User: I'd like to understand which surface of this target the binder covers, and what makes a design better there. The target is a GFA family protein from bacteria, and the binder is an 86-residue minibinder. The starting sequences are these.
Target: MSETTPLKGSCHCGATTFEVTSPPKEVTRCNCTFCTKRGPLWAYYDPEQVKFTRREQVGTYDRNAPVAHHHCQTCGCGTWTDTPVWENNAPVPGKFKVGINSRLFDDFNLDAVRVVFLDGRNLW
Starting binder: GREERERDRELEQMLEAALAYFDYMIKKLKDPEAKERYRRARRELEREFRRFVRELRRAGLSSEEILERAKRRLRKLIWRALRAAN

Backbone model:
């Protein structure tokens, strides 16, 4: 079992709040056209590792299939994704990871975390 | 031979996994128009993948090379089908 030091996060207005079981060891920067325009730094978790403590005024953009991108309709923050797990070169029905926009973590030194580059523009 | 049959099985399994995702989405969606877009995208994905494999076989490529190329092509076809459905 990995070390668990819970980490909290929220959108700017507080309408979305969440807790993850541990800080991310790395975050992902994707260069696909959506991520380039939105600017997230993704921390990926199994769904059971994420607890949403408040979810009000959630908007969802799902035209970047296969990923569903959520945002706060009040303050505009990009908040989290539902991202299918890929196995055998295909997305797996009903099996997801949660991508947390790590920019939303409270008390987390985002400047010190390892950033992994994902060339989404060329993988797709 | 046994190896060729196994590679043909793997090709079919890869396509079946991709189509299963579309079947999952069709079942999950409530809007009939969205369901129909996914059905259409599913049919096109299957048609294009099978055509691609057939063309490689006609060109005389080995089952090993066909499998390798089919893996790369299928990922692109899945993405194209998902975009068309959304």
């Amino acid at each position: 079992m990995s070390e668990t030091t819970p980490l909290k996060g929220s959108c700017h207005c507080g309408a979305t709040t969440f807790e993850v079981t541990s800080p991310p060891k790395e975050v992902t920067r994707c260069n696909c056209t959506f991520c380039t325009k939105r600017g997230p730094l993704w921390a990926y978790y199994d769904p059971e590792q994420v607890k949403f403590t408040r979810r009000e005024q959630v908007g969802t953009y799902d035209r970047n299939a296969p990923v569903a991108h959520h945002h706060c309709q009040t303050c505009g923050c990009g908040t989290w994704t539902d991202t299918p797990v890929w196995e055998n070169n295909a997305p797996v029905p009903g099996k997801f990871k949660v991508g947390i926009n790590s920019r939303l973590f409270d008390d987390f030194n985002l400047d010190a975390v390892r950033v992994v580059f994902l060339d989404g523009r060329n993988l797709w | 031979g046994r190896e060729e049959r196994e590679r043909d099985r793997e090709l079919e399994q890869m396509l079946e996994a991709a189509l299963a995702y579309f079947d999952y989405m069709i079942k999950k969606l409530k809007d009939p128009e969205a369901k129909e877009r996914y059905r259409r995208a599913r049919r096109e994905l299957e048609r294009e993948f099978r055509r691609f494999v057939r063309e490689l076989r006609r060109a005389g490529l080995s089952s090993e090379e066909i499998l390798e190329r089919a893996k790369r092509r299928l990922r692109k076809l899945i993405w194209r089908a998902l975009r068309a459905a959304n």

Model: The binder covers a patch made mostly of loops and rich in proline and tryptophan. One stretch of the target runs from Asp62 to Pro66, another from Trp86 to Gly94, with Pro84, Phe96 and Trp124 close by. Most of it is nonpolar, but Asp62 and Arg63 add a charged corner and Asn88 and Asn89 a polar one.

The binder is three helices and a short tail. On helix 1, Tyr21 lies against the target's Pro91, Val92 and Pro93, and Tyr24 against Pro93. On helix 3, Arg75 and Ile78 meet Trp86, Trp79 meets Trp124, and Leu82 meets Pro66. Tail residue Asn86 sits by Arg63 and Ala65. Helix 2 contributes little beyond Arg37, which sits near the target's Arg63, a like charge.

All structures and outcomes here come from a prediction model's confidence in the interface; nothing has been measured in a lab.

User: Start with helix 3. What happens with Arg75 to Lys and Leu82 to Lys together?

Model: In the starting design, Arg75 lies on the target's Trp86 and hydrogen-bonds to Asn89, while Leu82 covers Pro66. With both mutations, predicted binding is much weaker, so the starting design remains the reference. The model doesn't place the new side chains reliably, so their contacts can't be read. A charged lysine probably suits the nonpolar spot at Pro66 poorly, but the two changes aren't separated.

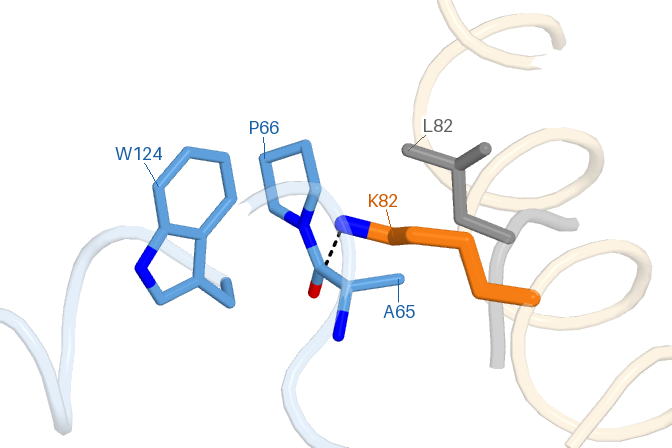
Close-up of the binder mutation Leu82 to Lys, with the old side chain in gray, the new one in orange and target residues Ala65, Pro66 and Trp124 in blue. These views use one predicted model apiece and draw its polar contacts as dashes; the discussion ignores those that don't recur across predictions.

User: And on helix 1, Tyr21 to Phe with Tyr24 to Glu?

Model: Both tyrosines rest on target prolines: Tyr21 on Pro91 and Pro93, as well as Val92, and Tyr24 on Pro93. The pair is predicted to destabilize the complex, and the reference stays. No dependable contacts can be read for the variant. Glutamate's charge is a plausible problem beside proline, though this pair can't show which mutation matters.

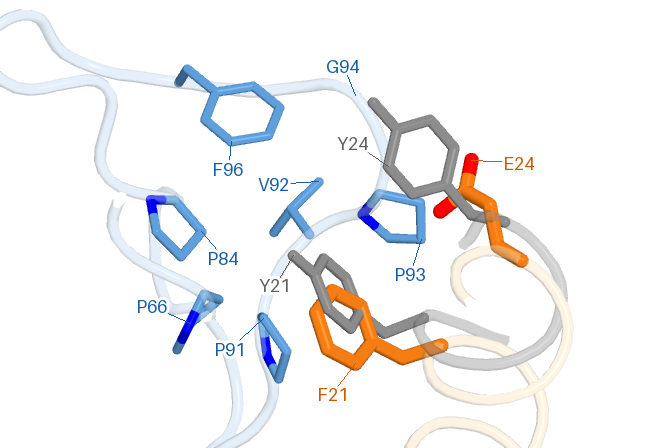
Close-up of the binder mutations Tyr21 to Phe and Tyr24 to Glu near target residues Pro91, Val92 and Pro93.

User: Leu82 to Ile is a gentler swap. How does it do alone?

Model: Leu82 covers the target's Pro66. The mutation is predicted to be harmful, and the reference is unchanged. The modelled position of Ile82 is too uncertain to interpret. Both side chains are nonpolar and equal in size, so the difference may lie in shape.

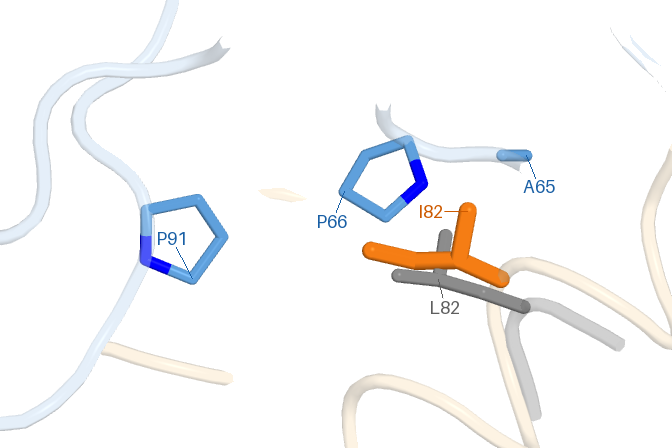
Close-up of the binder mutation Leu82 to Ile near target residues Ala65, Pro66 and Pro91.

User: What about Ile78 to Thr, also on helix 3?

Model: Ile78 reaches three target residues: Trp86, Ala90 and Pro91. With threonine there, predicted binding is weaker, and the reference holds. Again the model gives no trustworthy contacts for the new residue. Threonine is smaller and more polar, which likely makes it a poorer cover for this nonpolar pocket.

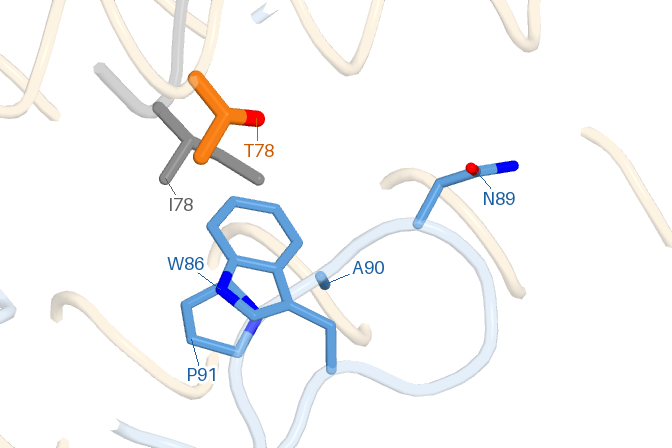
Close-up of the binder mutation Ile78 to Thr near target residues Trp86, Asn89, Ala90 and Pro91.

User: Now helix 2: Ala34 to Arg?

Model: Ala34 makes no lasting contact with the target. Replacing it with arginine is predicted to stabilize the complex, so this variant becomes the reference. Arg34 forms a salt bridge with the target's Asp62 and also lies against Arg63. In addition, the side chain of Asn86 now hydrogen-bonds to the backbone of Arg63, and Asn86 touches Asn64. The attraction to Asp62 seems to outweigh having Arg63, a like charge, so near.

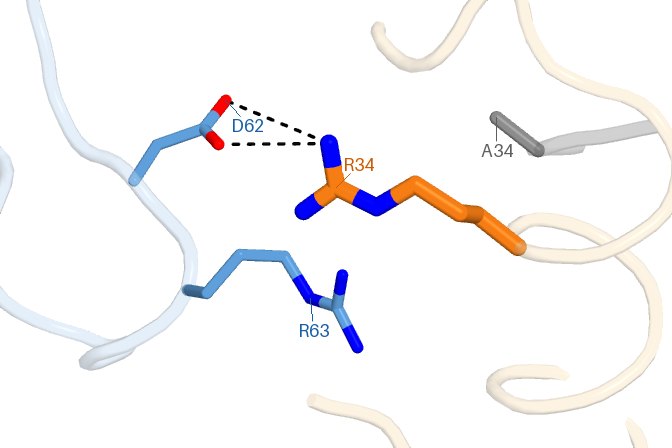
Close-up of the binder mutation Ala34 to Arg near target residues Asp62 and Arg63.

User: On that new reference, what do Tyr24 to Arg and Arg34 to Gln do together?

Model: Tyr24 sits on Pro93, and Arg34 holds the salt bridge with Asp62. Predicted binding is much weaker with both changed, and the reference is kept. The variant's contacts can't be resolved. Glutamine has no charge to pair with Asp62, and arginine puts one beside a proline; either could contribute.

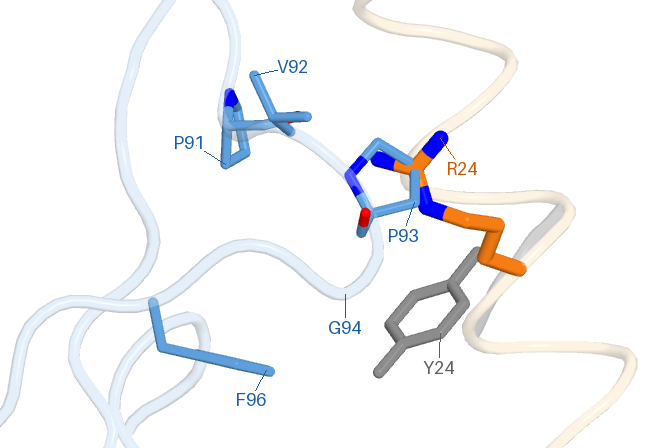
Close-up of the binder mutation Tyr24 to Arg, with the variant laid onto the earlier design's pose, near target residues Pro91, Val92, Pro93, Gly94 and Phe96.

User: Next, Arg75 to Tyr with Asn86 to Gln?

Model: Arg75 now touches only Trp86. Asn86 hydrogen-bonds with the target's Arg63 and Ala65 and also touches Asn64. As a pair, the mutations are predicted to be harmless, with no real gain, so the reference doesn't change. Tyr75 still lies on Trp86, and Gln86 keeps its bond to the backbone of Ala65 but loses those to Arg63. An aromatic ring is a reasonable partner for a tryptophan, which may help explain the even result.

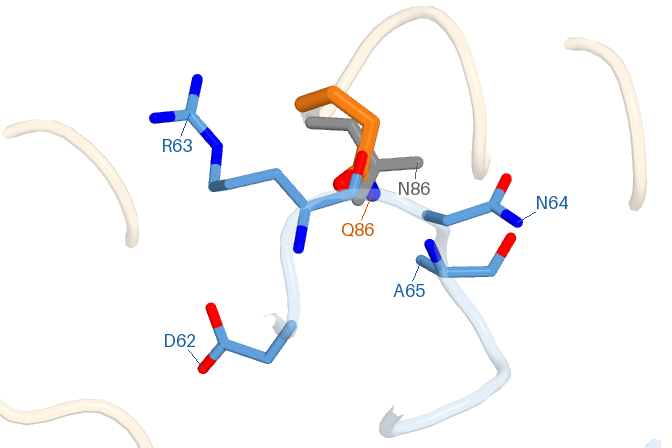
Close-up of the binder mutation Asn86 to Gln near target residues Asp62, Arg63, Asn64 and Ala65.

User: Can Tyr24 to Glu be judged by itself?

Model: Yes, this variant isolates it. Tyr24 rests on the target's Pro93, and its change to glutamate is predicted to be very harmful. The reference stays put. No new contact can be read with confidence, but giving up an aromatic ring for a negative charge likely costs the nonpolar contact with proline.

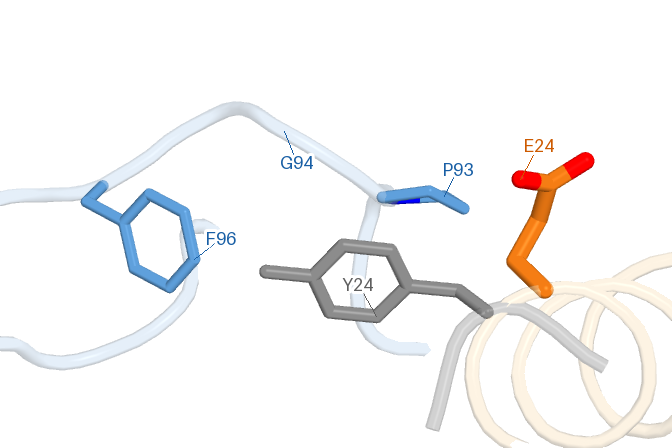
Close-up of the binder mutation Tyr24 to Glu near target residues Pro93, Gly94 and Phe96.

User: Then Met25 to Arg on helix 1, paired with Trp79 to Phe on helix 3?

Model: Met25 has no steady partner on the target, while Trp79 touches Pro66, Trp86 and Trp124. Together, the mutations are predicted to be helpful, and this variant is the new reference. Arg25's side chain hydrogen-bonds to the backbone of Asp62, and Phe79 keeps all three of Trp79's contacts. Phenylalanine is smaller but still aromatic, which may be why it holds them. How much each mutation contributes is unknown.

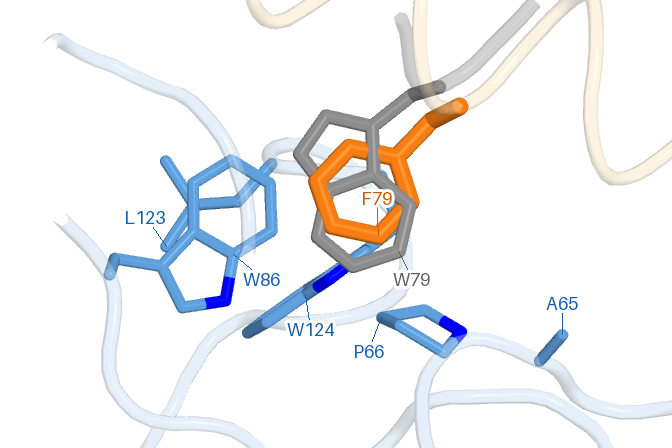
Close-up of the binder mutation Trp79 to Phe near target residues Ala65, Pro66, Trp86, Leu123 and Trp124.

User: How about Lys71 to Asn together with Ile78 to Phe?

Model: Lys71 touches the target's Asn89, and Ile78 covers Trp86, Ala90 and Pro91. This pair is predicted to destabilize the complex, leaving the reference in place. Asn71 does hydrogen-bond to Asn89, but Phe78 loses Ala90. Elsewhere, Tyr21 loses Pro93 and Arg75 loses Trp86, while Arg25 gains Ala65. The bulkier phenylalanine may fit less well, though the pair leaves that unproven.

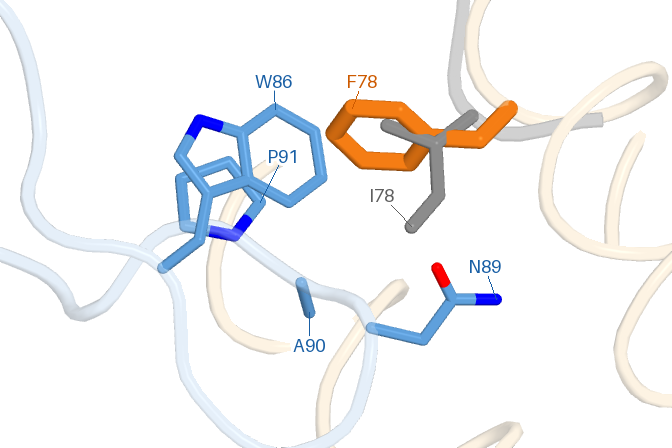
Close-up of the binder mutation Ile78 to Phe near target residues Trp86, Asn89, Ala90 and Pro91.

User: Back to helix 2, with Arg34 to Leu?

Model: Arg34 pairs with Asp62 and sits near the target's Arg63. With leucine, predicted binding is weaker, and the reference remains. Leu34 finds no stable contact on the target. It is nonpolar, so it can't replace the salt bridge, which is the likely loss.

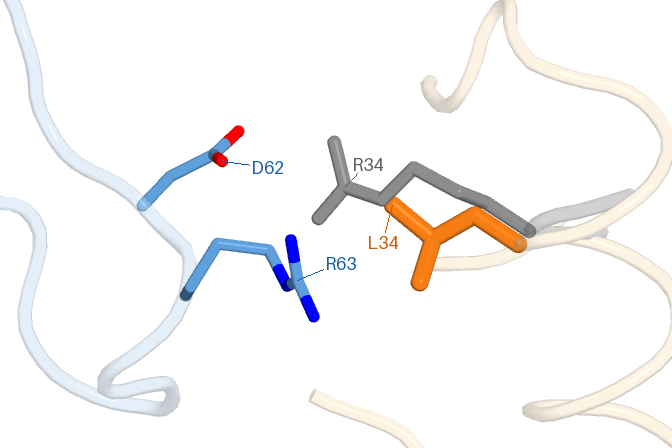
Close-up of the binder mutation Arg34 to Leu near target residues Asp62 and Arg63.

User: What if Arg34 becomes Glu, while Ala17 on helix 1 becomes Leu?

Model: Ala17 only grazes Asn88 and Ala90, and Arg34 holds its salt bridge with Asp62. The double variant is predicted to be harmful, so the reference is retained. Leu17 does settle against Asn88, but Glu34 makes no lasting contact, and Asn86 loses its hydrogen bond to Ala65. Glutamate has the same negative charge as Asp62, a likely reason for the lost pairing, though Leu17's share is unclear.

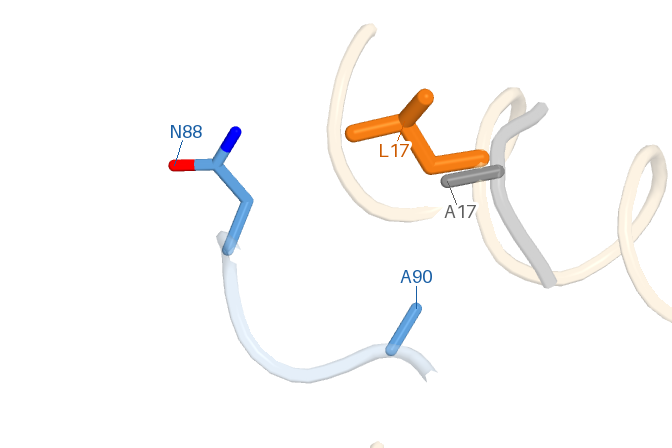
Close-up of the binder mutation Ala17 to Leu near target residues Asn88 and Ala90.

User: And Arg34 to Ala, taking position 34 back to its starting residue?

Model: The same salt bridge with Asp62 is at stake. Predicted binding is weaker, and the reference stands. Ala34 has no steady contact, and Asn86 no longer reaches Ala65. Two small gains appear, Tyr21 touching Val92 and the backbone of Lys71 hydrogen-bonding to Asn89. They evidently don't make up for losing a positive charge near Asp62.

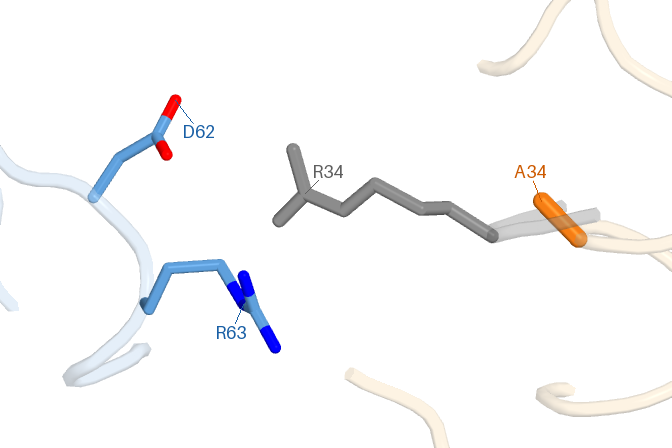
Close-up of the binder mutation Arg34 to Ala near target residues Asp62 and Arg63.

User: On helix 3, what does Arg75 to Pro do?

Model: Arg75 lies on the target's Trp86. Proline here is predicted to be helpful, so this variant takes over as the reference. Pro75 touches both Trp86 and Asn89, and the backbone of Lys71 now hydrogen-bonds to Asn89. A compact, nonpolar ring plausibly suits the face of a tryptophan.

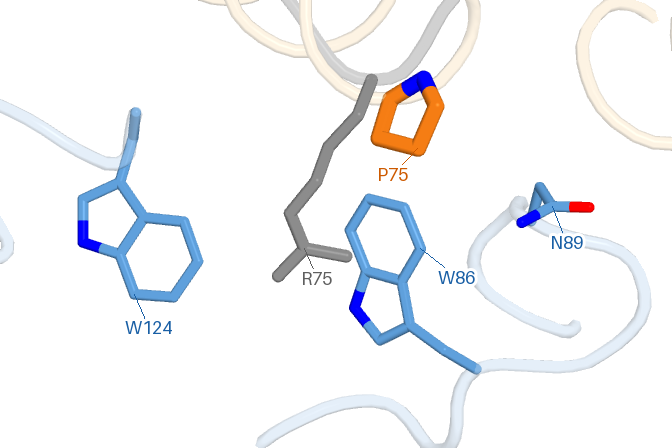
Close-up of the binder mutation Arg75 to Pro near target residues Trp86, Asn89 and Trp124.

User: With that as the reference, what about Tyr24 to Phe plus Leu74 to Asp?

Model: Tyr24 touches Pro93 and Gly94, and Leu74 only brushes Asn89. The pair is predicted to destabilize the complex, and the reference carries on. Phe24 keeps Pro93 but loses Gly94. Asp74 rests on Asn89, yet Lys71 loses that residue and Pro75 loses Trp86. Asp74 adds a charge near a mostly nonpolar area, but nothing here separates its effect from that of Phe24.

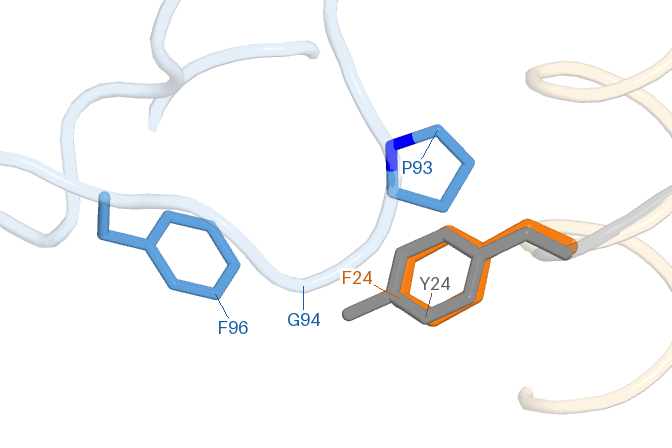
Close-up of the binder mutation Tyr24 to Phe near target residues Pro93, Gly94 and Phe96.

User: Does Ala18 to Val on helix 1 matter?

Model: Ala18 makes only a marginal contact with the target's Ala90. Even so, predicted binding is weaker with valine, and the reference is unaltered. Val18 makes the same marginal contact, so the contacts don't explain the result.

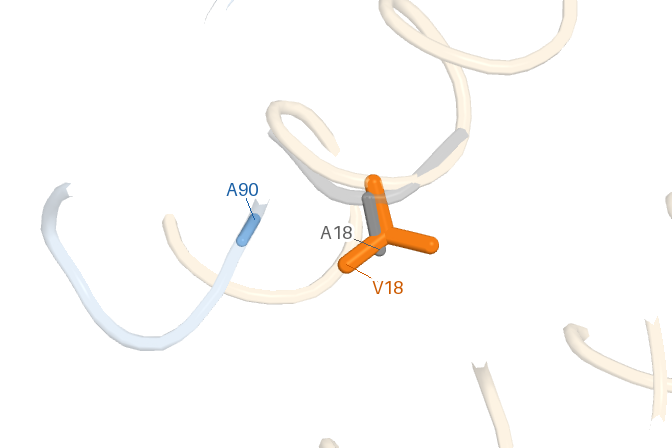
Close-up of the binder mutation Ala18 to Val near target residue Ala90.

User: Arg37 sits near a like charge. What does Arg37 to Tyr do?

Model: Arg37's only notable neighbor is the target's Arg63. Exchanging it for tyrosine is predicted to be harmless but no improvement, so the reference stays as it is. Tyr37 touches Ala65, Tyr21 gains Pro84 and Tyr24 gains Phe96. Against that, Lys71 loses Asn89, Ile78 loses Pro91 and Asn86 loses Asn64. Relief from the like charge may simply be offset by these losses.

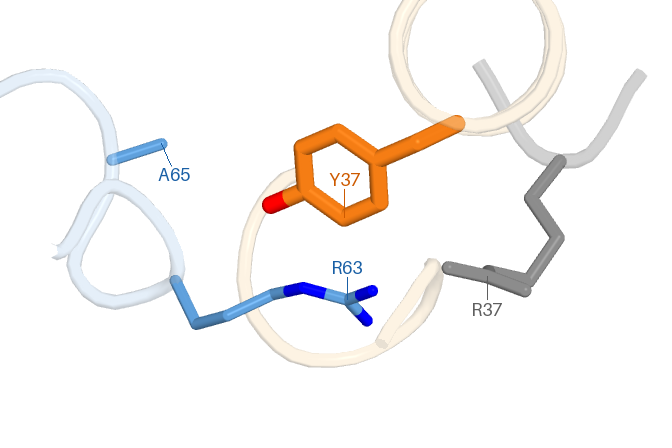
Close-up of the binder mutation Arg37 to Tyr near target residues Arg63 and Ala65.

User: Now Tyr21 alone: what does Tyr21 to Val do?

Model: Tyr21 spans Pro66, Pro91 and Pro93 of the target. With valine, predicted binding is much weaker, and the reference is kept. Val21 holds only Pro91, and Ile78 loses Trp86. Arg25 gains a salt bridge with Asp62 and a contact with Ala65, but that isn't enough. Valine is probably too small to cover all three prolines.

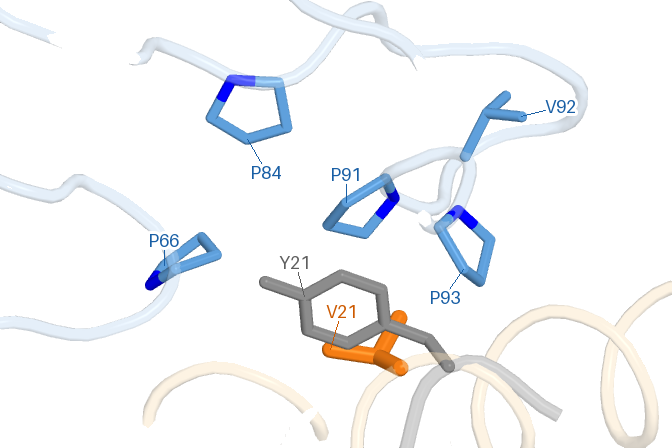
Close-up of the binder mutation Tyr21 to Val near target residues Pro66, Pro84, Pro91, Val92 and Pro93.

User: And Tyr21 to Thr?

Model: The same three prolines are involved. This mutation is predicted to strongly destabilize the complex, so the reference doesn't move. Thr21 also keeps only Pro91, with the same loss at Ile78 and the same gains at Arg25. Like valine, threonine is small and lacks an aromatic ring, the likeliest shortcoming.

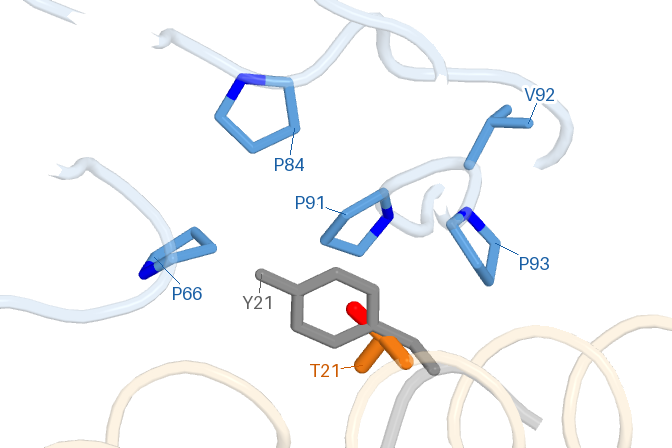
Close-up of the binder mutation Tyr21 to Thr near target residues Pro66, Pro84, Pro91, Val92 and Pro93.

User: Which design is best overall?

Model: It is the reference carrying Ala34 to Arg, Met25 to Arg, Trp79 to Phe and Arg75 to Pro. Its predicted binding is much stronger than the starting design's, and the model is confident in the interface. Whether it really binds is unknown.
Final binder: GREERERDRELEQMLEAALAYFDYRIKKLKDPERKERYRRARRELEREFRRFVRELRRAGLSSEEILERAKRRLPKLIFRALRAAN

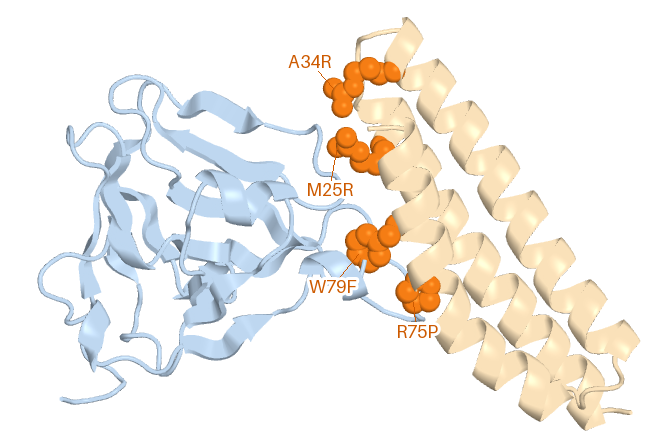
The whole final complex, with the target in pale blue, the binder in pale orange and the side chains that differ from the start as orange spheres.

User: So what does this target want from a binder?

Model: The predictions favor broad, nonpolar cover over the prolines and tryptophans, plus a positive charge aimed at Asp62.

On helix 1, they favor tyrosine at 21 and 24, lying on the target's prolines. Small residues at 21 and glutamate at 24 are each predicted to be very harmful alone. Phenylalanine remains unsettled at both positions, since it was only tried alongside other mutations.

On helix 2, arginine at 34 is the clearest lesson: adding it helps, and replacing it with leucine or alanine hurts. Glutamine and glutamate appear only in weaker pairs. Position 37 tolerates arginine or tyrosine.

On helix 3, isoleucine at 78 and leucine at 82 do better than the alternatives tried, and even the mild change from leucine to isoleucine costs predicted binding. Phenylalanine at 79 keeps the aromatic contacts with Trp86 and Trp124, but its benefit can't be separated from that of Arg25. Proline at 75 works here against Trp86, but proline often disrupts helices, so it isn't a general recipe. In the tail, Asn86 serves well beside Arg63 and Ala65.

What to avoid is charge against the prolines, undersized side chains where an aromatic ring spans several residues, and the loss of the positive charge facing Asp62. Ala18 is a reminder to be careful even at the edge, because a small change there weakens predicted binding without a visible cause.